Minibinder Design Against a DUF924 Domain-Containing Protein

The target was a DUF924 domain-containing protein from Gammaproteobacteria.

Target sequence: MVFEKVNEILHFWFGTDKENFLSHSDKWWKTDPQFDEEVRKRFGEVHHLAAEGELAVWLNQPQSCLAYIILLDQFSRNMYRGTPLAFAQDPLAKAATFKGREHKLDKELNLIQRQFFYLPLEHSEEINDQKLCLVLMKQLVDEAAKDHPQWLKTMEQGFDFAKRHYDIILNFGRFPHRNEILERESTQEELLFLSLPHSNF

Starting binder sequence: MSFDGVDDEDLFLANRILVTFRRVAKRFGFNSRADQVEFAQRIAEEPGIYKRFLELLAEGDDDETVEIHVAYLRSL

The two are predicted to dock like this:
Amino acid sequence: MVFEKVNEILHFWFGTDKENFLSHSDKWWKTDPQFDEEVRKRFGEVHHLAAEGELAVWLNQPQSCLAYIILLDQFSRNMYRGTPLAFAQDPLAKAATFKGREHKLDKELNLIQRQFFYLPLEHSEEINDQKLCLVLMKQLVDEAAKDHPQWLKTMEQGFDFAKRHYDIILNFGRFPHRNEILERESTQEELLFLSLPHSNF
Amino acid sequence: MSFDGVDDEDLFLANRILVTFRRVAKRFGFNSRADQVEFAQRIAEEPGIYKRFLELLAEGDDDETVEIHVAYLRSL
Repeated sequence: MVFEKVNEILHFWFGTDKENFLSHSDKWWKTDPQFDEEVRKRFGEVHHLAAEGELAVWLNQPQSCLAYIILLDQFSRNMYRGTPLAFAQDPLAKAATFKGREHKLDKELNLIQRQFFYLPLEHSEEINDQKLCLVLMKQLVDEAAKDHPQWLKTMEQGFDFAKRHYDIILNFGRFPHRNEILERESTQEELLFLSLPHSNF
Repeated sequence: MSFDGVDDEDLFLANRILVTFRRVAKRFGFNSRADQVEFAQRIAEEPGIYKRFLELLAEGDDDETVEIHVAYLRSL
């Protein structure tokens, strides 16, 4: 059933240990073709349903809204790495973030889950979405410092990455590394940005 | 976090480098963005200067660090 896929997505991404939502974190931040293929095999059908607008009922509950966001924001990148389809569902993922926040669904999630609830804002090429992401990631740091010190370092890392994404959008108004994929003509400054190797020296 | 590819850290570093180069260029009188980018490109093409720039950037990217870069370039 479609709701069985909600739990499957969340267990795949976070693991099944309700006391450790970081147990699978080593898989979140690297490119692994075998992992990408597993995502395609297990979640390709439900991803297609979400992309067609057929899973709107998932937006009504905290866990299913989170699964919807991860499916469209994260799994799109796993499934379509290096193609425009990796980014094609970002508007739907971002809309889910806004709708879920309007109904305070994010407040029902733990701090690790909330980072992913907000990632569509971090992936947006709109400066105001980037600014909102900074506010929200800072709030996670503050909440961790107050009530969940075991997560503080992780929340601080998320805030640091949000600042770094914001800095690119502040400088260019978009993510220049997407230009070739999206067939967008790069400016001279963006070409320099893309060519600056730190390891050639 | 790697959201669009494997080497997000390289992209973040490249952004810090370019923004800092443009700030340094401004201190040498390059006030338009186009002139600042051209200055940055010339510095990036000088391996010894670029290597020194990366070493300084590893220490920080604040106004104090920019002044250190300016002082270094003036000494050449």

All structures, and all judgments of whether an edit helped or harmed binding, came from computation rather than measurement.

The first mutant changed the binder's methionine 1 to leucine, phenylalanine 3 to tryptophan and leucine 13 to glutamine. It ranked far worse than the starting design, which remained the baseline. In the binder's opening loop, Met1 had rested against target Trp29 and Phe161, and Phe3 against target His123 and His165; Leu13, in the first helix, had no consistent partner. The mutant could not be placed reliably on the target, leaving the cause unresolved.

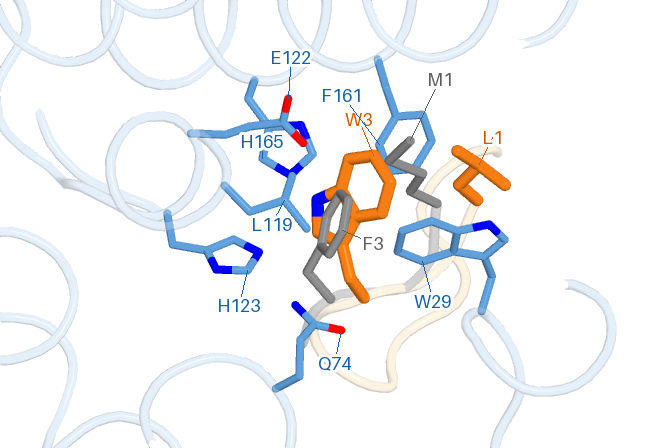
Phenylalanine 3 to tryptophan and methionine 1 to leucine near target Trp29, His123, Phe161 and His165, with old side chains gray, new ones orange and target residues blue. Throughout, dashed lines are the polar contacts of just the one model drawn; the text counts only contacts that most of the models share.

Changing valine 6 to aspartate and glutamine 41 to arginine gave a mutant that ranked better and became the baseline. Loop residue Val6 had made no lasting contact, whereas Asp6 hydrogen-bonded to target Thr31, including its backbone. In the second helix, Arg41 gave up the glutamine's hydrogen bond to target Gln188 and only grazed that residue and Leu192. Binder Ser2 also gained a backbone hydrogen bond to target His123. Firmer anchoring of the loop may explain the gain, although neither edit was tested alone.

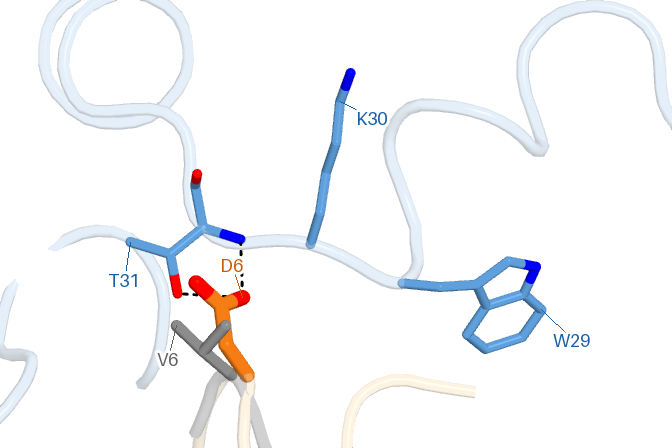
Valine 6 to aspartate beside target Trp29, Lys30 and Thr31.

The next mutant, glycine 5 to leucine with alanine 14 to methionine, ranked far worse. Gly5 had only brushed target Thr31 and Arg81, while Ala14, in the first helix, lay against target Phe193 and Leu196. No dependable complex emerged. Methionine may have been too large for an alanine's space, or leucine may have restricted a loop that relied on glycine's flexibility.

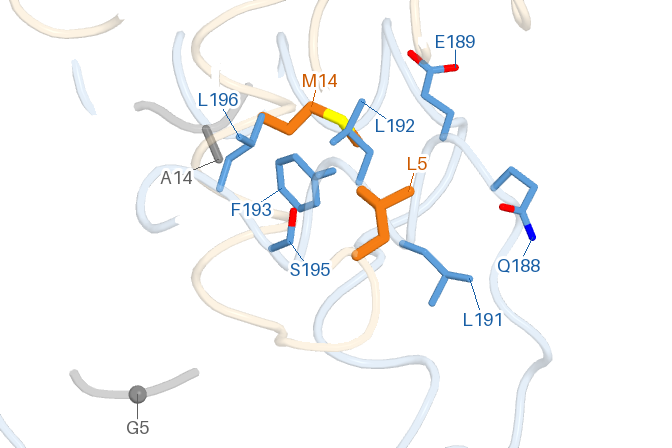
Alanine 14 to methionine and glycine 5 to leucine, overlaid on the earlier pose, with target Leu192, Phe193 and Leu196.

Asparagine 15 to glutamine and arginine 22 to aspartate, both in the first helix, together ranked far worse. Asn15 had hydrogen-bonded to target Asn171 and the backbone of Asp167. Arg22 had also bonded to Asn171 and formed a salt bridge with target Glu189. The mutant's position was uncertain, but a longer amide could have misaligned the first set of bonds, and aspartate would be expected to repel Glu189.

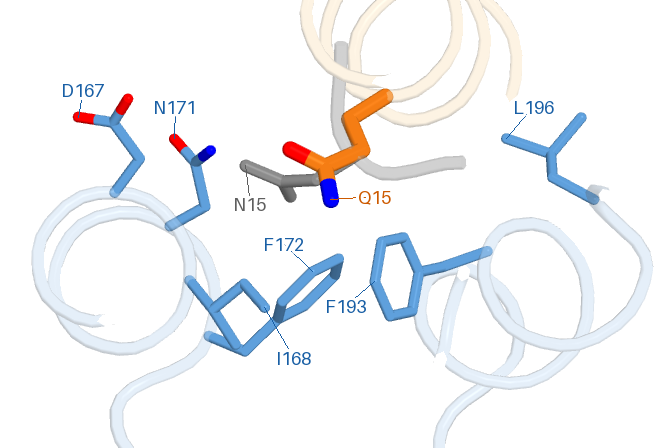
Asparagine 15 to glutamine near target Asp167, Ile168 and Asn171.

Two other first-helix edits, glutamate 9 to glutamine and leucine 11 to phenylalanine, produced a mutant that ranked far worse. Neutral Gln9 lost the salt bridge to target Arg164. Phe11 kept the leucine's contacts with target His177 and Phe193 and added His198, but the binder's loop lost backbone hydrogen bonds to target His123 and Arg77. The larger ring may have disturbed the seating of that loop.

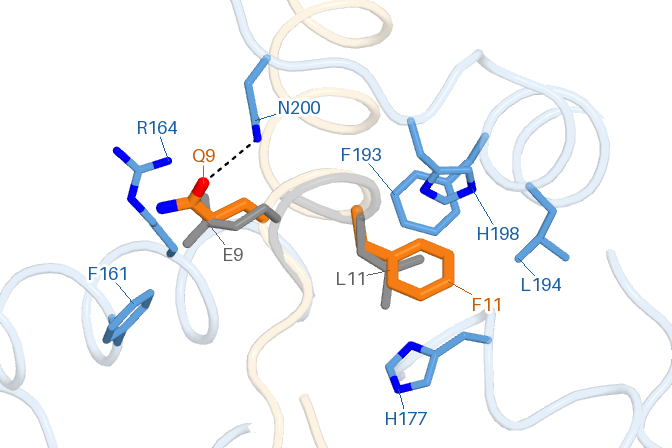
Leucine 11 to phenylalanine and glutamate 9 to glutamine with target Arg164, His177, Phe193 and His198.

A mutant combining serine 2 to glutamate, phenylalanine 3 to isoleucine and aspartate 6 to valine ranked far worse. Glu2 traded the serine's bonds with target Trp28 and His123 for bonds with Trp29 and Thr31, while Val6 let go of Thr31. In the baseline, Phe3 had nestled against target His165, Phe175 and His177, its backbone bonded to Arg77. Ile3 reached only Phe161 and His165, suggesting that a branched aliphatic side chain filled this aromatic site poorly.

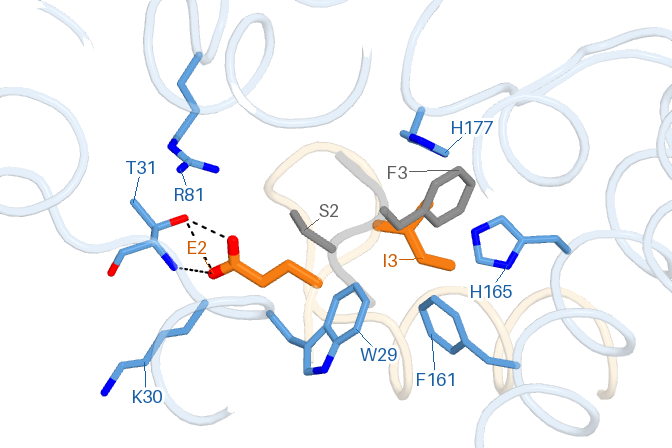
Phenylalanine 3 to isoleucine and serine 2 to glutamate near target Trp29, Thr31, Phe161 and His165.

With methionine 1 changed to tryptophan and arginine 33 to tyrosine, the design ranked far worse and had no well-defined placement. Met1 had lain among target Trp29, Gln115, Phe116, Leu119 and Phe161, where a rigid double ring might fit badly. Arg33, in the second helix, had hydrogen-bonded to target Asn171 and paired with Glu189, a salt bridge that uncharged tyrosine could not replace.

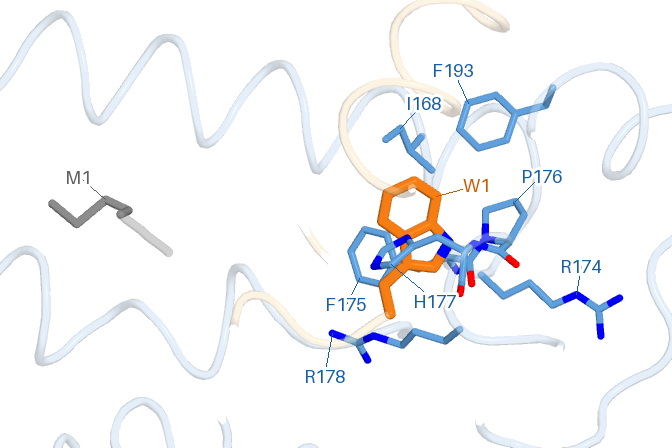
Methionine 1 to tryptophan, overlaid on the earlier pose, with target Phe175, His177 and Arg178.

The combination of aspartate 4 to isoleucine, glycine 5 to tyrosine and arginine 41 to leucine ranked far worse, and no trustworthy complex was predicted. Gly5 and Arg41 had made only glancing contacts. Loop residue Asp4, however, had formed salt bridges with target Arg77 and Arg178 and a hydrogen bond with His177. Removing the carboxylate from this basic site was a likely cause, though crowding by Tyr5 was also possible.

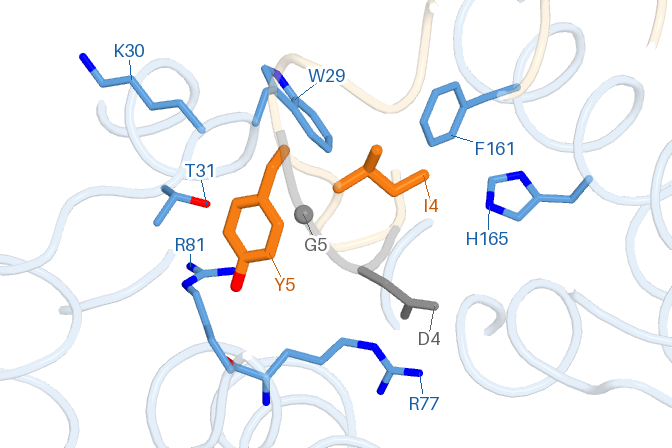
Aspartate 4 to isoleucine and glycine 5 to tyrosine, overlaid on the earlier pose, near target Thr31, Arg77 and Arg81.

Serine 2 to glutamate and aspartate 6 to valine were then paired with phenylalanine 21 to leucine. This mutant ranked better and took over as the baseline. Glu2 bonded backbone to backbone with target Trp29 and took over hydrogen bonding to Thr31 from Asp6, while Val6 settled against target His177. Position 21, in the first helix, had no regular target contact before or after. The same two loop edits had fared badly alongside Ile3, which pointed to the value of Phe3, although a contribution from Leu21 could not be excluded.

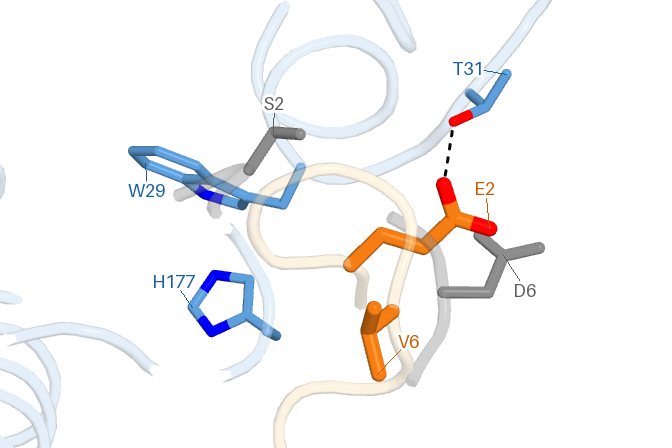
Serine 2 to glutamate and aspartate 6 to valine with target Trp29, Thr31 and His177, the old binder overlaid on the new pose.

Aspartate 4 to phenylalanine, leucine 13 to isoleucine and isoleucine 17 to leucine together ranked far worse. The binder shifted, and Phe4 lay against target Trp29, no longer engaging the arginines. Glu2 left Trp29 and Thr31 to bond with target Arg77 and His177, as though filling in for the missing acid. In the first helix, Ile13 moved from target Pro197 to Phe201, and Leu17 lost touch with Leu196 and Pro197.

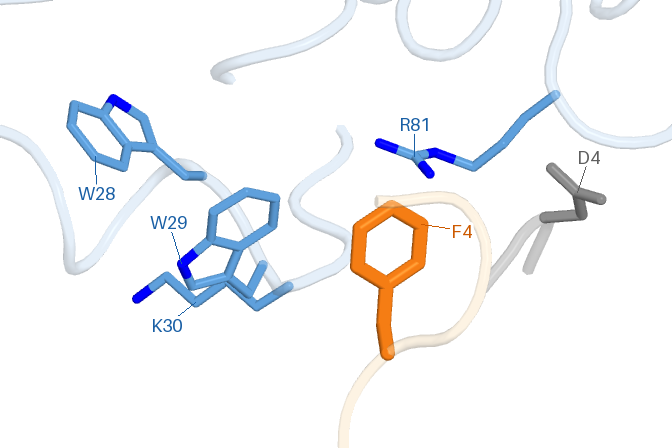
Aspartate 4 to phenylalanine near target Trp28, Trp29, Lys30 and Arg81, the old binder overlaid on the new pose.

Another mutant carried methionine 1 to phenylalanine, valine 37 to serine and lysine 51 to arginine, and ranked far worse. Phe1 kept the contacts with target Trp29 and Phe161, and Ser37, in the second helix, turned a packing contact with target Glu189 into a hydrogen bond. Arg51, in the third helix, loosened its contact with target Phe201. Binder Asp10, Leu13 and Ile17 all lost target Pro197, which may have mattered, but the local changes did not readily explain so large a drop.

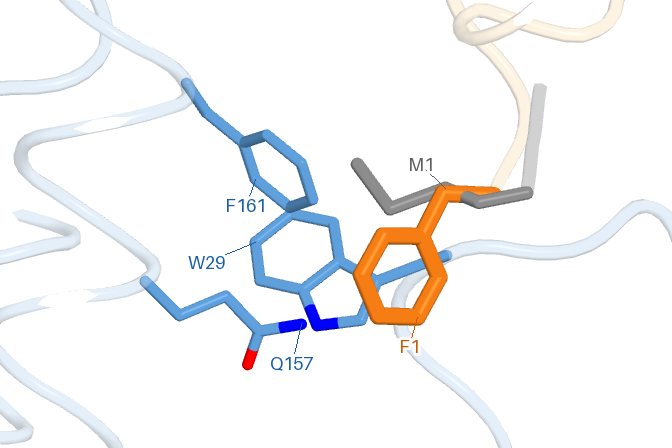
Methionine 1 to phenylalanine beside target Trp29, Gln157 and Phe161.

Changing glutamate 2 to aspartate, leucine 18 to tyrosine and tyrosine 50 to lysine gave a mutant that ranked far worse. Asp2 kept a bond to target Thr31 and gained a salt bridge with Arg81, but lost the backbone pairing with Trp29. First-helix Leu18 had sat among target Phe172, Glu189, Leu192 and Phe193; Tyr18 hydrogen-bonded to Glu189 but lost Phe193. Third-helix Lys50 lacked the tyrosine's bond to the backbone of target Pro197, and binder Asn15 lost its bond to target Asp167. The new polar contacts apparently did not offset these losses.

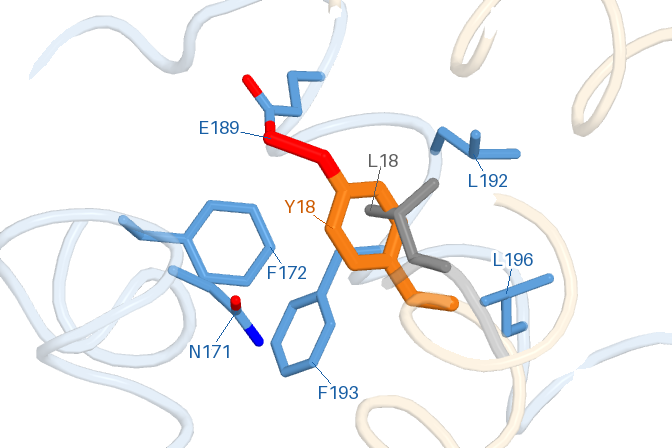
Leucine 18 to tyrosine among target Phe172, Glu189, Leu192 and Phe193.

When leucine 13 to isoleucine was joined by leucine 18 to aspartate, the result ranked far worse and could not be positioned with confidence. Leu13 had touched target Pro197. Asp18 would have put a negative charge into a largely hydrophobic patch beside target Glu189, making it the more plausible cause.

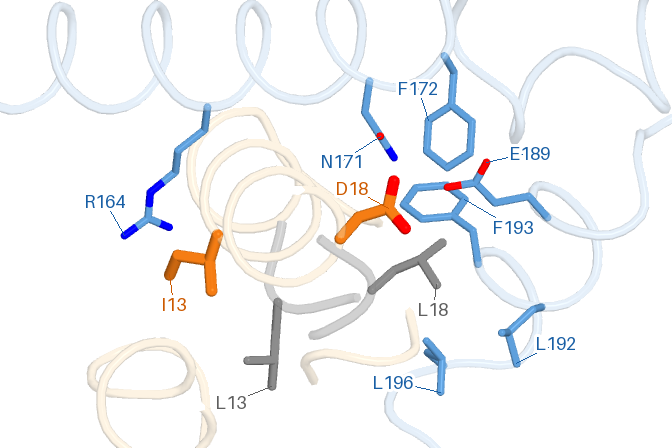
Leucine 18 to aspartate and leucine 13 to isoleucine, overlaid on the earlier pose, with target Phe172, Glu189, Leu192 and Phe193.

The mutant with phenylalanine 3 to histidine, leucine 11 to isoleucine and alanine 14 to tyrosine ranked far worse. His3 left the site formed by target His165, Phe175 and His177 for Trp29. Ile11 and Tyr14 kept the old partners and added target Ile168 and His198, respectively, but the binder shifted, breaking the Glu2 hydrogen bonds and the salt bridge from Asp4 to target Arg77. Either the more polar ring at position 3 or the bulk at 14 could have displaced it.

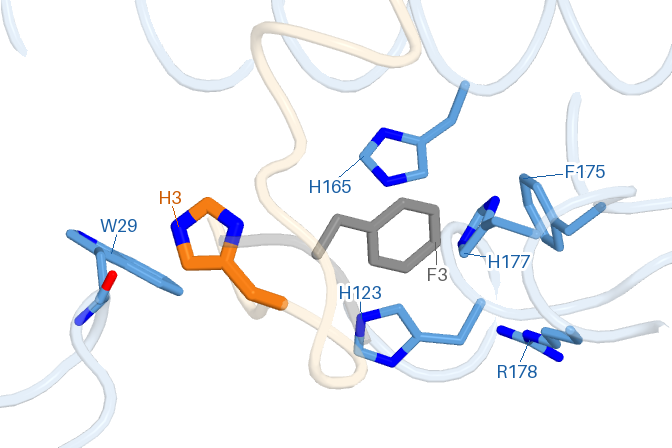
Phenylalanine 3 to histidine with target Trp29, His165, Phe175 and His177.

Leucine 11 to isoleucine, proline 47 to glutamate and tyrosine 50 to phenylalanine also ranked far worse as a set. Ile11 retained target His177 but lost Phe193. In the third helix, Glu47 gave up the proline's contact with target Phe201, and Phe50, lacking a hydroxyl, touched target Pro197 without bonding to its backbone. Binder Asp10, Leu13 and Ile17 lost Pro197 too, suggesting a looser hold on that target loop.

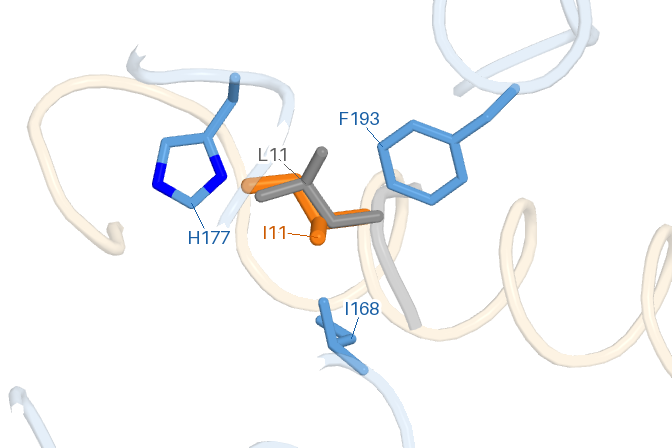
Leucine 11 to isoleucine near target Ile168, His177 and Phe193.

Aspartate 7 to serine and aspartate 8 to glycine, where the loop met the first helix, gave a mutant that ranked better and became the baseline. Asp8 had only skimmed target Phe161, neither new residue engaged the target consistently, and the salt bridge from binder Glu9 to target Arg164 disappeared. The contacts did not explain the gain. Thinning a run of acidic residues or freeing the backbone may have helped the loop settle.

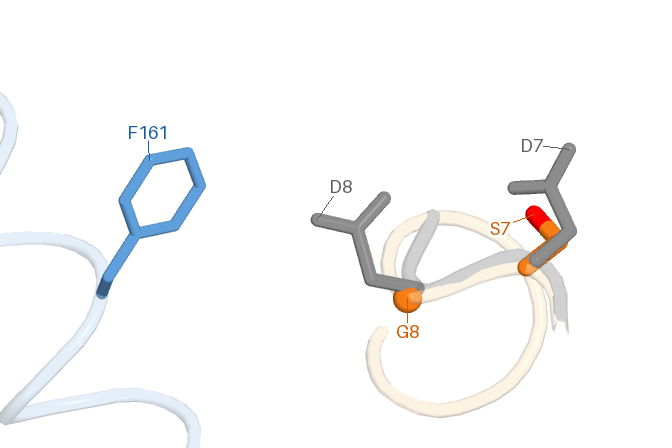
Aspartate 8 to glycine and aspartate 7 to serine near target Phe161.

A mutant with aspartate 4 to phenylalanine, phenylalanine 12 to tyrosine and alanine 14 to aspartate ranked far worse, with no reliable placement on the target. It removed the acid that paired with target Arg77 and Arg178, and introduced one facing hydrophobic Phe193 and Leu196. It also added a hydroxyl to the first-helix ring that had lain against target Phe161, Arg164, His165 and Ile168. Any of these could have contributed.

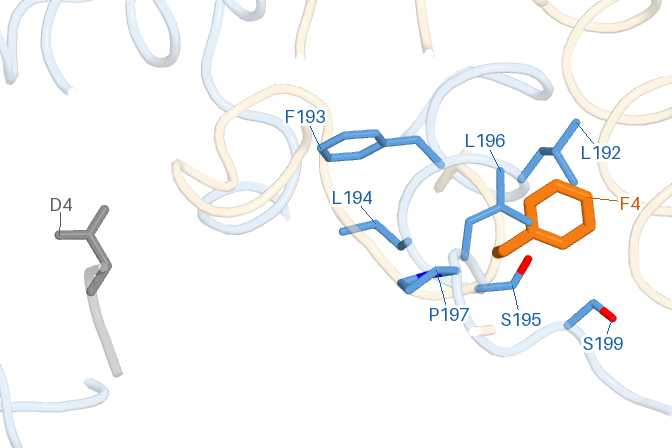
Aspartate 4 to phenylalanine, overlaid on the earlier pose, with target Phe193, Leu196 and Pro197.

The best design overall was the mutant that introduced Ser7 and Gly8. It also carried Glu2, Leu21 and Arg41, with position 6 back to valine. It ranked far better than the start, and its interface was predicted with confidence.

Final binder sequence: MEFDGVSGEDLFLANRILVTLRRVAKRFGFNSRADQVEFARRIAEEPGIYKRFLELLAEGDDDETVEIHVAYLRSL

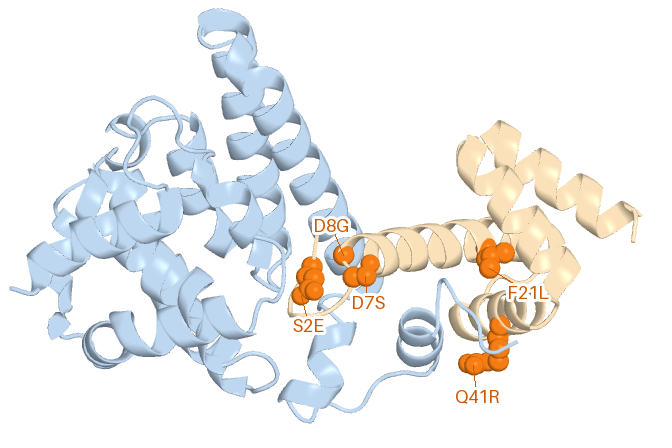
The final complex, with the target pale blue, the binder pale orange and side chains that differ from the start as orange spheres.

Because edits always came in groups, the preferences at single positions remained inferences. In the binder's opening loop, the predictions favored an acid at position 4 for target Arg77 and Arg178, phenylalanine at 3 against His165, Phe175 and His177, and a hydrogen-bonding partner for Thr31, supplied by Glu2. Along the first helix, they favored Leu11, Phe12, a small Ala14, Ile17 and Leu18 over the target's largely hydrophobic surface from Phe161 and Ile168 to Leu192, Phe193 and Leu196. Binder Asn15, Arg22 and Arg33 supplied hydrogen bonds to target Asn171, with both arginines countering Glu189, while binder Pro47 and Tyr50 held the target loop at Pro197 and Phe201.

The predictions disfavored mutants that removed the charge at 4, 22 or 33, replaced Met1 or Phe3, put bulk at 5 or 14, or placed an acid at 14 or 18. Binder positions 7, 8 and 21, which had little contact with the target, tolerated change, whereas new contacts at the interface did not improve predicted binding when they came with the loss of these anchors.